The starting design is an antibody Fv that sits against the helices and adjoining loops of a four-helix bundle protein from the Microgenomates group. All structures and outcomes described here come from computation, and none has been measured. Residues are numbered sequentially along each chain, and those marked VH or VL belong to the antibody.

Target: MKGKVRKPEDIRERTFKFALRVIKLCKELPKNEINRVLINQVLRSGTSIGANLEEALGAHTKAEFTNSTNIAKKEARETNYWLRIMAESNSLKMKRRMENLLDEAEEILKILTSSVKKLKNT

Starting design: VH: QVQLQESGPGLVKPSETLSLTCTVSGFSLSDYYWHWVRQAPGKGLEWLGVIISAGLIVYNTPFTSRLTISVDTSKNQFSLKLSSVTAADTAVYYCAREDSQDNFHWGQGTLVTVSS VL: EIVLTQSPDFQSVTPKEKVTITCRASQSVRSKLHWYQQKPDQSPKLLIKHASTLLSGIPSRFSGSGSGTDFTLTINSLEAEDAATYYCQQDMYFHLTFGQGTKLEIK

The predicted pose of the binder on its target:
Amino acid sequence: MKGKVRKPEDIRERTFKFALRVIKLCKELPKNEINRVLINQVLRSGTSIGANLEEALGAHTKAEFTNSTNIAKKEARETNYWLRIMAESNSLKMKRRMENLLDEAEEILKILTSSVKKLKNT
Amino acid sequence: QVQLQESGPGLVKPSETLSLTCTVSGFSLSDYYWHWVRQAPGKGLEWLGVIISAGLIVYNTPFTSRLTISVDTSKNQFSLKLSSVTAADTAVYYCAREDSQDNFHWGQGTLVTVSS
Amino acid sequence: EIVLTQSPDFQSVTPKEKVTITCRASQSVRSKLHWYQQKPDQSPKLLIKHASTLLSGIPSRFSGSGSGTDFTLTINSLEAEDAATYYCQQDMYFHLTFGQGTKLEIK
């Protein structure tokens, strides 16, 4: 097994790119009434993750940083939920296309969850 | 015993990338906060950034375009890369651990000189 | 960014005398203000955390006081080994800042 060198992980850039991938997905979904509702939900929550991290990474106190990061975590959890519903509510082909996005959504949630846990314990 | 050890080239040419590694012993990088701080010769201390978690890093604002901090959990190391260096980046570079009691534990520091 | 301004920049002091160093923050950091000692060619060493809490192993001649924006480090009876540069530092914010330093010399 080779040792791993983690690439630079600027969460601002990562969540910005995630938001763009969510937008791209929403543009590619079939235009039906169920997907219209799901698109509205996931577009709001999926773009809010990065927006709250931008707020946190400004010149805020540690308490304000923690609060904004916690909001981003909550938005990430909601986005995971809507993406899972969307994947189960569309074709198997679409579900397969969503696999990498679902994996990234889960990874972002894990990062934010562990970060908030550390932030609240100090 | 040394808990934090900075390593990397002591001489870097202008316009190139300064690259340093902090090797951690006795602690997991998943715990605590991990910092980079530097000190130009004869000058005060300048904070560069902190690792809150492997995926959440906060940088000092002037450095956001040139500075990358990263984590290698398999080696229990974290690293600093500073691009487009000039003589103004000549400094002793410290890594540091911030524990849950707000104590700061410093490495020995390593001097990096930017010179042609 | 929280600017920390120390006074004086430099002080030459006779052994056994009292030394006072001040740190003023550009806005309130409450009690999130810490004092470090740095001797030549050494890493900074934390002396006092949270304005007034003396770390284990630090001589009792060191003390700290203050809250909000105005803080003081006191060395009651200076010893030769106390010749060093002293820094205040705040961690109210993740963007840490340090004072410019106060160099103490003997005599």

The VH loops gather around target K118. VH S30, Y32 and I52 form backbone hydrogen bonds with it, while VH Y33 rests against it and also touches and hydrogen-bonds to target T122. Nearby, VH S53 hydrogen-bonds to target S115. Target F65 and L119 offer a nonpolar patch: VH I52 and VL F94 cover both, and VH L56 and V58 join them on F65.

CDR-L3 follows the target from H60 to K62. VL Y93 lies against H60 and T61, and VL M92 against T61. The positive charge of target K62 is met by salt bridges from VH E98 and VL D91. Each mutant is built on, and compared with, the best design so far, called the incumbent.

## Mutant 1: VH A54->L

VH A54->L, in CDR-H2, is predicted to be very harmful. The alanine has no persistent contact with the target, and with leucine the complex cannot be placed reliably. A residue that touches little may still need to be small, perhaps to let its loop sit properly.

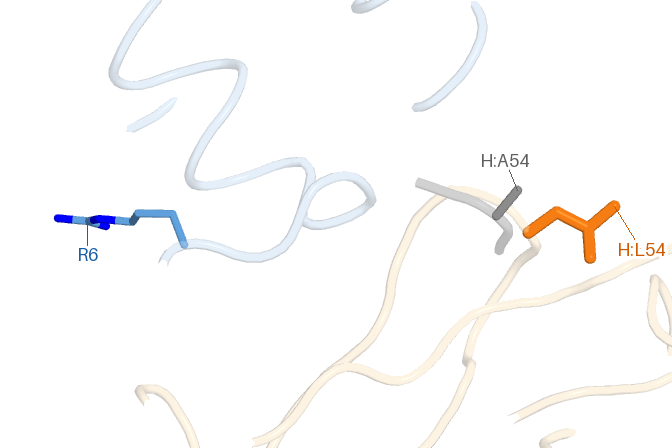
VH A54->L near target R6, with the old side chain in gray, the new one in orange and the target in blue. Each close-up shows one of several predicted models, with close polar atoms joined by dashes; the text follows the consensus of the predictions, so the two can differ.

## Mutant 2: VH G55->A

One position along, VH G55->A is also predicted to do great harm. Glycine only grazes target I11 and I111, and the alanine mutant has no dependable binding geometry. The added methyl group may restrict the loop without offering a useful contact in return.

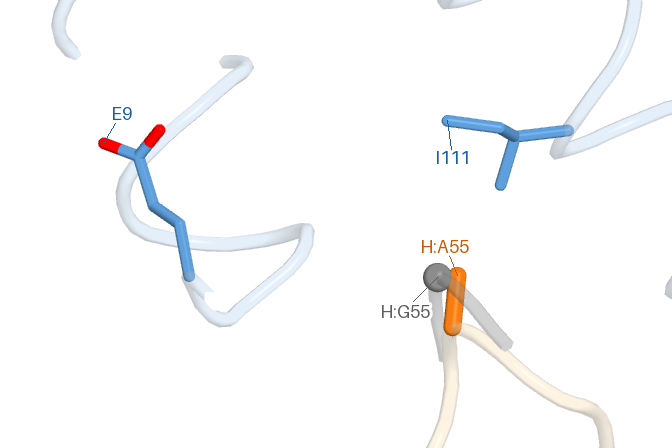
VH G55->A beside target E9 and I111.

## Mutant 3: VH S53->R

The prediction for VH S53->R is strongly harmful. This CDR-H2 serine sits against target S115 and hydrogen-bonds to it, whereas arginine leaves the arrangement of the complex uncertain. A long, positive side chain plausibly fits poorly so close to a helix bearing target K117 and K118.

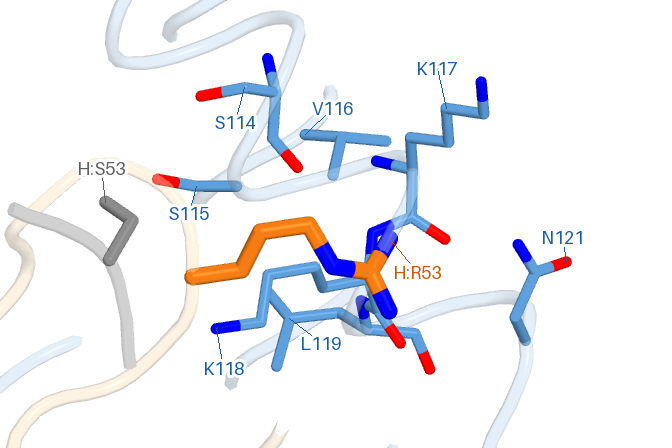
VH S53->R overlaid on the incumbent's pose, with target residues including S115, K117 and K118.

## Mutant 4: VH A54->I

VH A54->I is predicted to be severely harmful. As with leucine, there is no steady alanine contact to lose, yet no trustworthy complex emerges. Two differently branched hydrophobic residues fare alike, which suggests that bulk is the problem. The starting design remains the incumbent.

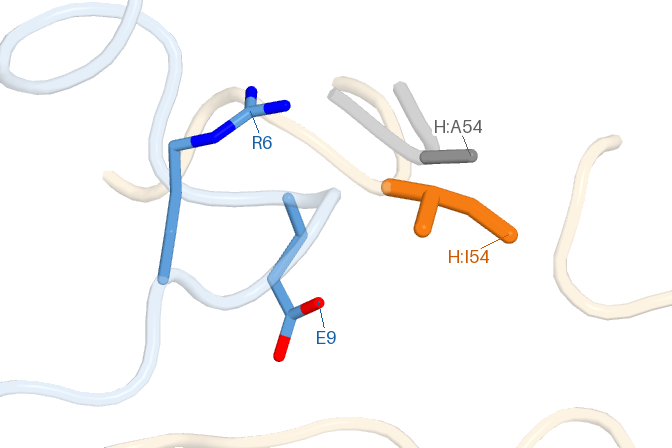
VH A54->I with target R6 and E9.

## Mutant 5: VL M92->L

In CDR-L3, VL M92->L is predicted to be helpful, and this mutant becomes the incumbent. Both residues lie against target T61 and share a main-chain hydrogen bond with target K62, so the contacts do not explain the gain. Leucine is less flexible than methionine and may give up less freedom on settling against the threonine.

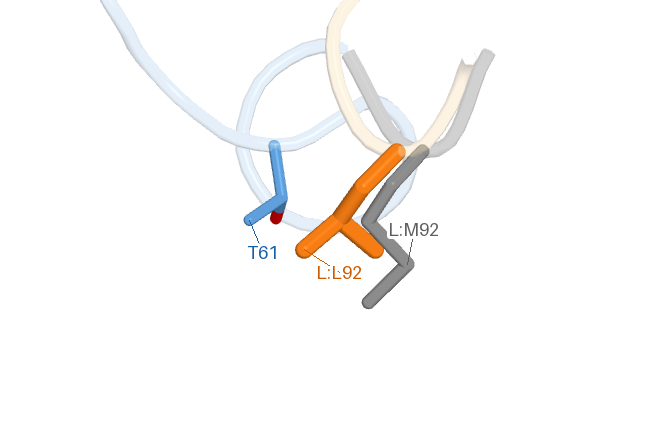
VL M92->L next to target T61.

## Mutant 6: VH L29->F

VH L29->F, in CDR-H1, is predicted to be harmful and is not kept. Leucine only brushes target K118, while the phenylalanine mutant forms a backbone hydrogen bond with it. That apparent gain does not account for the result. This position usually faces into the antibody, so a ring may disturb the loop's own packing.

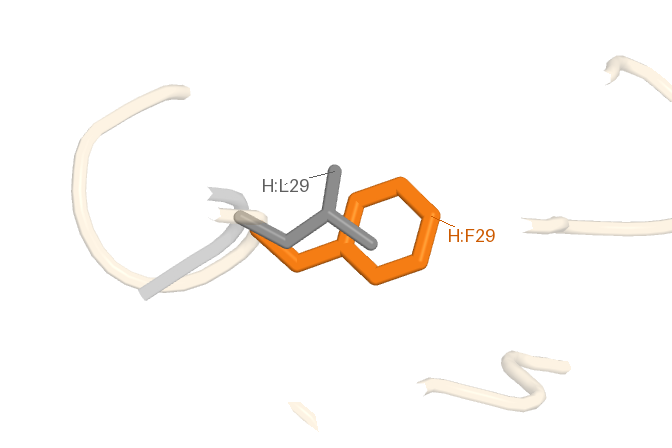
VH L29->F, with no target residue close enough to be drawn.

## Mutant 7: VL L92->Q

A harmful effect is predicted for VL L92->Q. Glutamine keeps the main-chain bond to target K62 but gives up leucine's contact with T61, and elsewhere VH I52 loses touch with target F65. A polar amide seems a poor replacement for a nonpolar surface beside the threonine, and leucine stays.

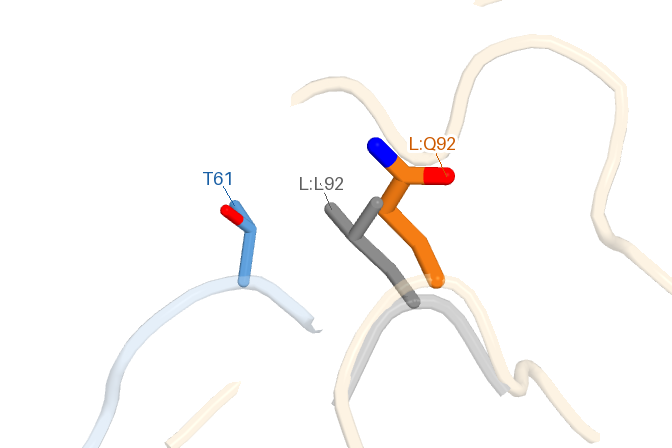
VL L92->Q beside target T61.

## Mutant 8: VL F94->Y

VL F94->Y adds only a hydroxyl group to CDR-L3 and is predicted to be harmful. Either ring lies against target K62, F65 and L119, and the mutant even gains a contact between VH S70 and target P8. The contacts leave the loss unexplained, though a hydroxyl may be costly to bury in such nonpolar surroundings.

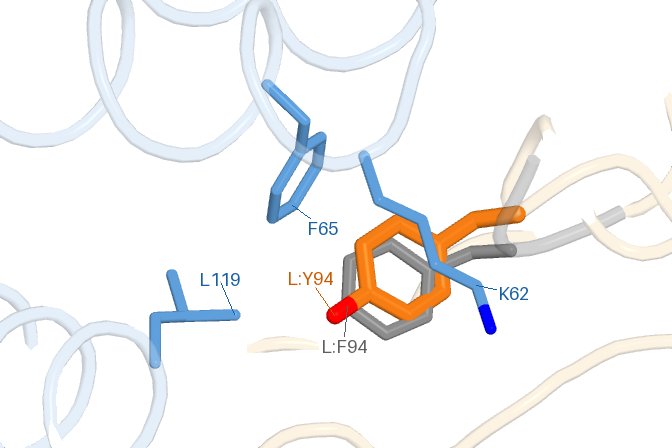
VL F94->Y among target K62, F65 and L119.

## Mutant 9: VH S53->D

VH S53->D is predicted to help, and it joins VL L92 in the incumbent. Aspartate preserves serine's hydrogen bond and packing with target S115, adds a hydrogen bond to S114 and comes up against K118. A short, negative side chain can accept bonds from serine hydroxyls and probably suits this lysine-rich helix, consistent with arginine's poor showing.

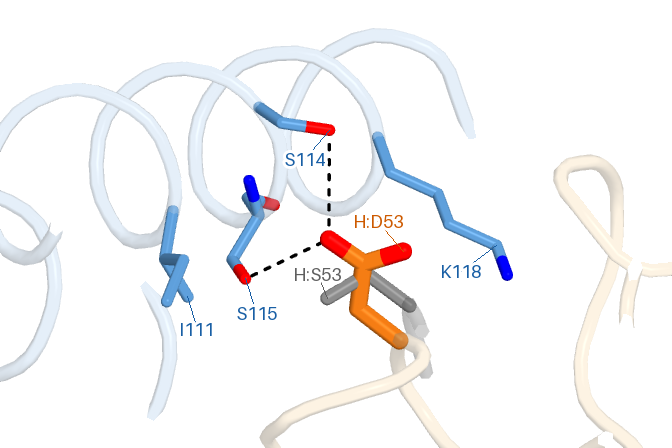
VH S53->D with target I111, S114, S115 and K118.

## Mutant 10: VL L92->F

VL L92->F is predicted to be highly harmful. Phenylalanine retains the contacts with target T61 and K62, but others change. VH D53 loses its hydrogen bond to target S115, VH T68 parts from target K7, and VL Y93 from target A59, while VH Y33 picks up a hydrogen bond to target T122 that the incumbent lacks. Such scattered effects suggest that the ring nudges the whole Fv out of position.

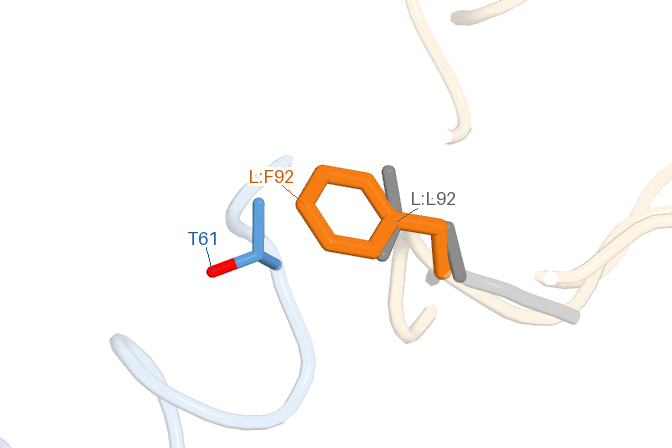
VL L92->F next to target T61.

## Mutant 11: VH I52->Q

Severe harm is predicted from VH I52->Q, in CDR-H2. Isoleucine covers target F65 and L119 and makes a backbone hydrogen bond with K118. With glutamine, the Fv finds no well-defined position, probably because an amide is a poor partner for that hydrophobic patch.

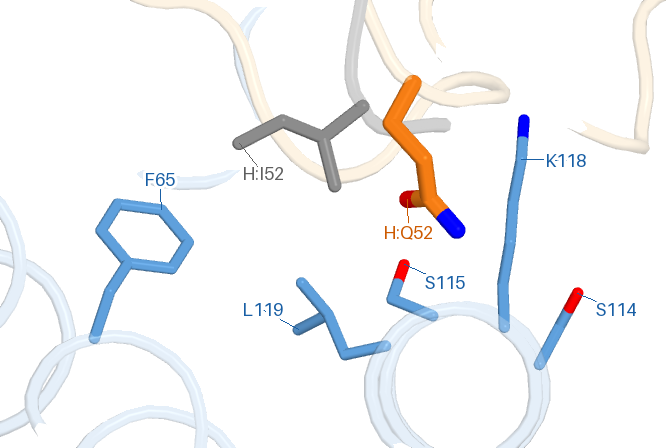
VH I52->Q overlaid on the incumbent's pose, with target residues including F65, K118 and L119.

## Mutant 12: VH S30->W

VH S30->W, in CDR-H1, is predicted to be very harmful. The serine forms a backbone hydrogen bond with target K118, while the tryptophan complex is too uncertain for its contacts to be read. Backbone bonds depend on loop shape, which so large a side chain may distort.

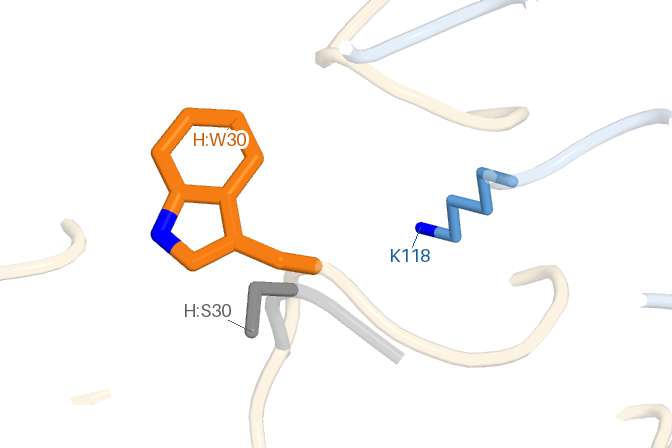
VH S30->W overlaid on the incumbent's pose, beside target K118.

## Mutant 13: VL L92->M

Restoring the starting residue with VL L92->M is predicted to be harmful. Contacts with target T61 and K62 persist, although the framework residue VH T68 no longer touches target K7. Nothing local explains the difference, but the preference for leucine holds with either serine or aspartate at VH 53.

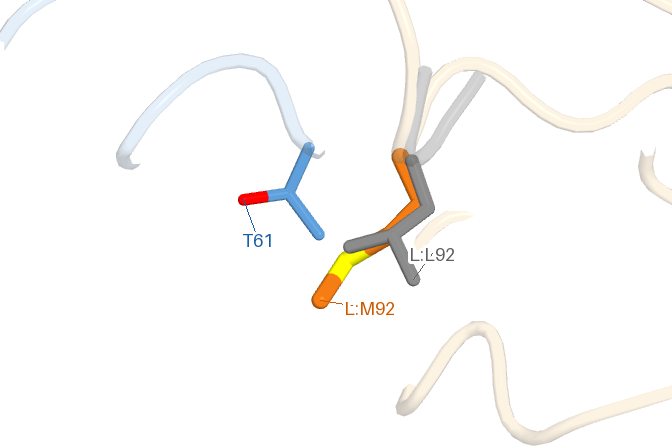
VL L92->M with target T61.

## Mutant 14: VH G55->Y

VH G55->Y is predicted to be helpful and is carried forward with VH D53 and VL L92. Where glycine merely skims target I11, tyrosine forms a main-chain hydrogen bond with it and rests against target I111. In exchange, VH D53 loses its hydrogen bond to target S114 and its packing against S115 and K118.

Alanine's result at this position could have been read as a need for glycine. A likelier reading is that replacing glycine pays only when the new residue reaches far enough to make useful contacts.

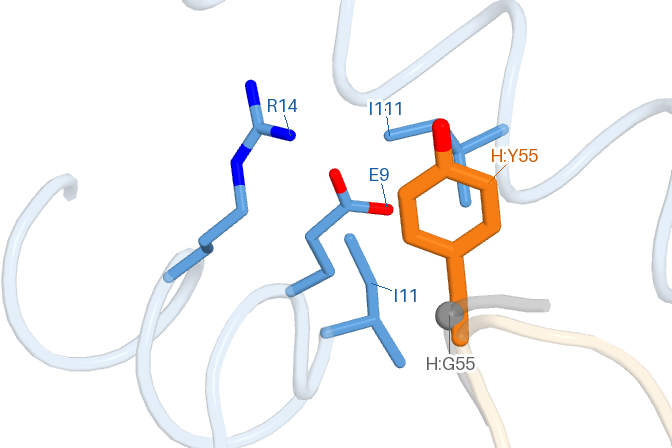
VH G55->Y among target E9, I11, R14 and I111.

## Mutant 15: VL L92->V

For VL L92->V, the predicted effect is harmful. The main-chain bond to target K62 survives, but the contact with T61 goes, as does the backbone hydrogen bond between neighbouring VL D91 and target K62. Valine is a carbon shorter than leucine and probably cannot reach the threonine as well.

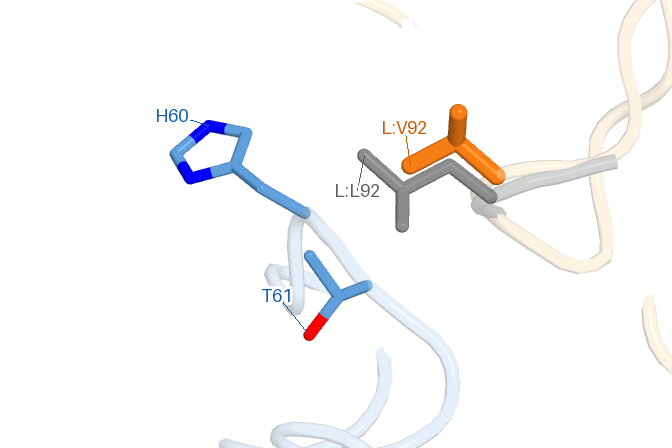
VL L92->V near target H60 and T61.

## Mutant 16: VL L92->Y

VL L92->Y is predicted to be strongly harmful. Like leucine, tyrosine touches target T61 and bonds to the main chain of K62, so the contacts offer no explanation. Taken with phenylalanine, the result suggests that an aromatic ring is too broad or rigid for this site.

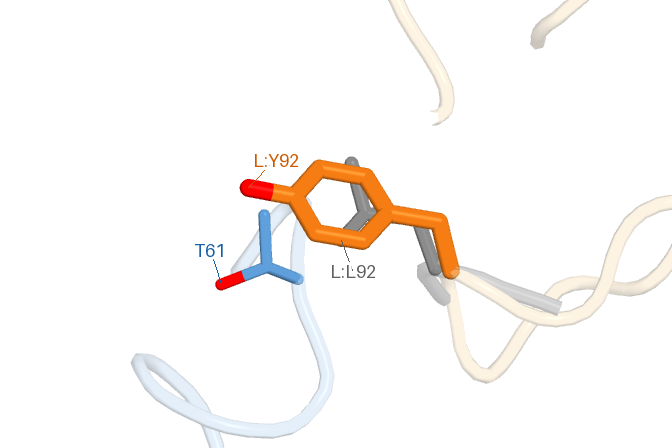
VL L92->Y beside target T61.

## Mutant 17: VH Y33->T

In CDR-H1, VH Y33->T is predicted to do great harm, and the incumbent stands. Tyrosine spans target K118 and T122, whereas the threonine mutant yields no reliable complex. The smaller residue presumably cannot replace the broad surface that a ring offers to lysine's hydrocarbon stem.

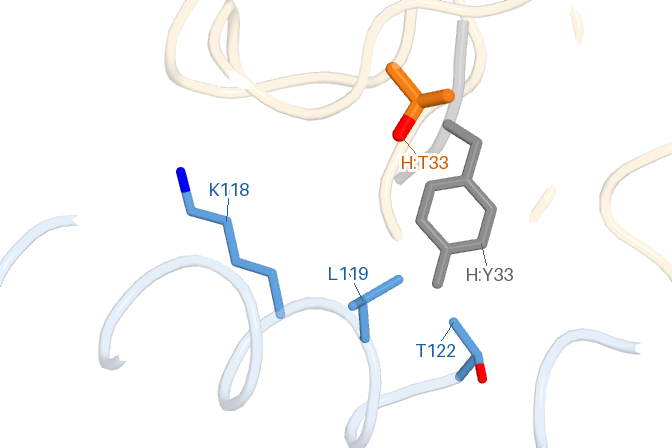
VH Y33->T with target K118, L119 and T122.

## The resulting design and the target's preferences

The best design of the series is mutant 14, which carries VH S53->D, VH G55->Y and VL M92->L. It is predicted to be far better than the starting design, and its interface is modelled with confidence.

Final design: VH: QVQLQESGPGLVKPSETLSLTCTVSGFSLSDYYWHWVRQAPGKGLEWLGVIIDAYLIVYNTPFTSRLTISVDTSKNQFSLKLSSVTAADTAVYYCAREDSQDNFHWGQGTLVTVSS VL: EIVLTQSPDFQSVTPKEKVTITCRASQSVRSKLHWYQQKPDQSPKLLIKHASTLLSGIPSRFSGSGSGTDFTLTINSLEAEDAATYYCQQDLYFHLTFGQGTKLEIK

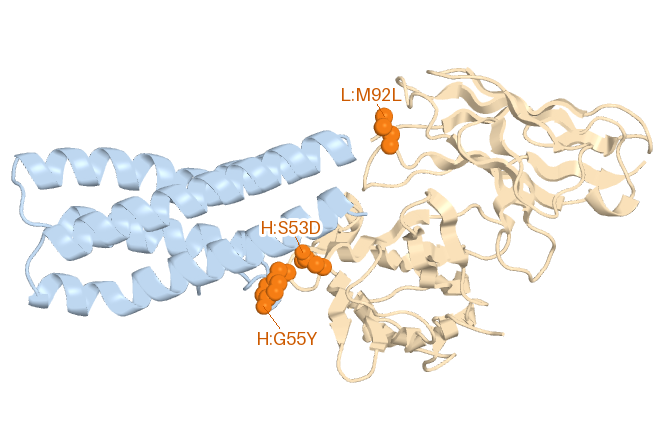
The whole final complex, with the target in pale blue, the antibody in pale orange and the side chains of VH D53, VH Y55 and VL L92 as orange spheres.

The predictions favor a binder that covers target F65 and L119 with nonpolar side chains, here VH I52 and VL F94, supported on F65 by VH L56 and V58. Around target K118, they favor an aromatic ring at VH 33 and loops that preserve the backbone hydrogen bonds of VH S30, Y32 and I52. In CDR-H2, the preferred pattern is a short acidic residue at VH 53 facing target S115, a small residue at VH 54, and a tyrosine at VH 55 that reaches target I111 while its main chain pairs with I11.

At target T61 and K62, the predictions favor a medium-sized aliphatic residue at VL 92, with leucine the best of those tried. VL Y93 lies along the same target loop and VH E98 pairs with the charge of K62, although no mutant tests either.

The predictions argue most strongly against rings at VL 92, bulk at VH 30 or 54, glutamine at VH 52, arginine at VH 53, alanine at VH 55 and threonine in place of the ring at VH 33. Less severe, but still disfavored, are glutamine, valine or methionine at VL 92, tyrosine at VL 94 and phenylalanine at VH 29.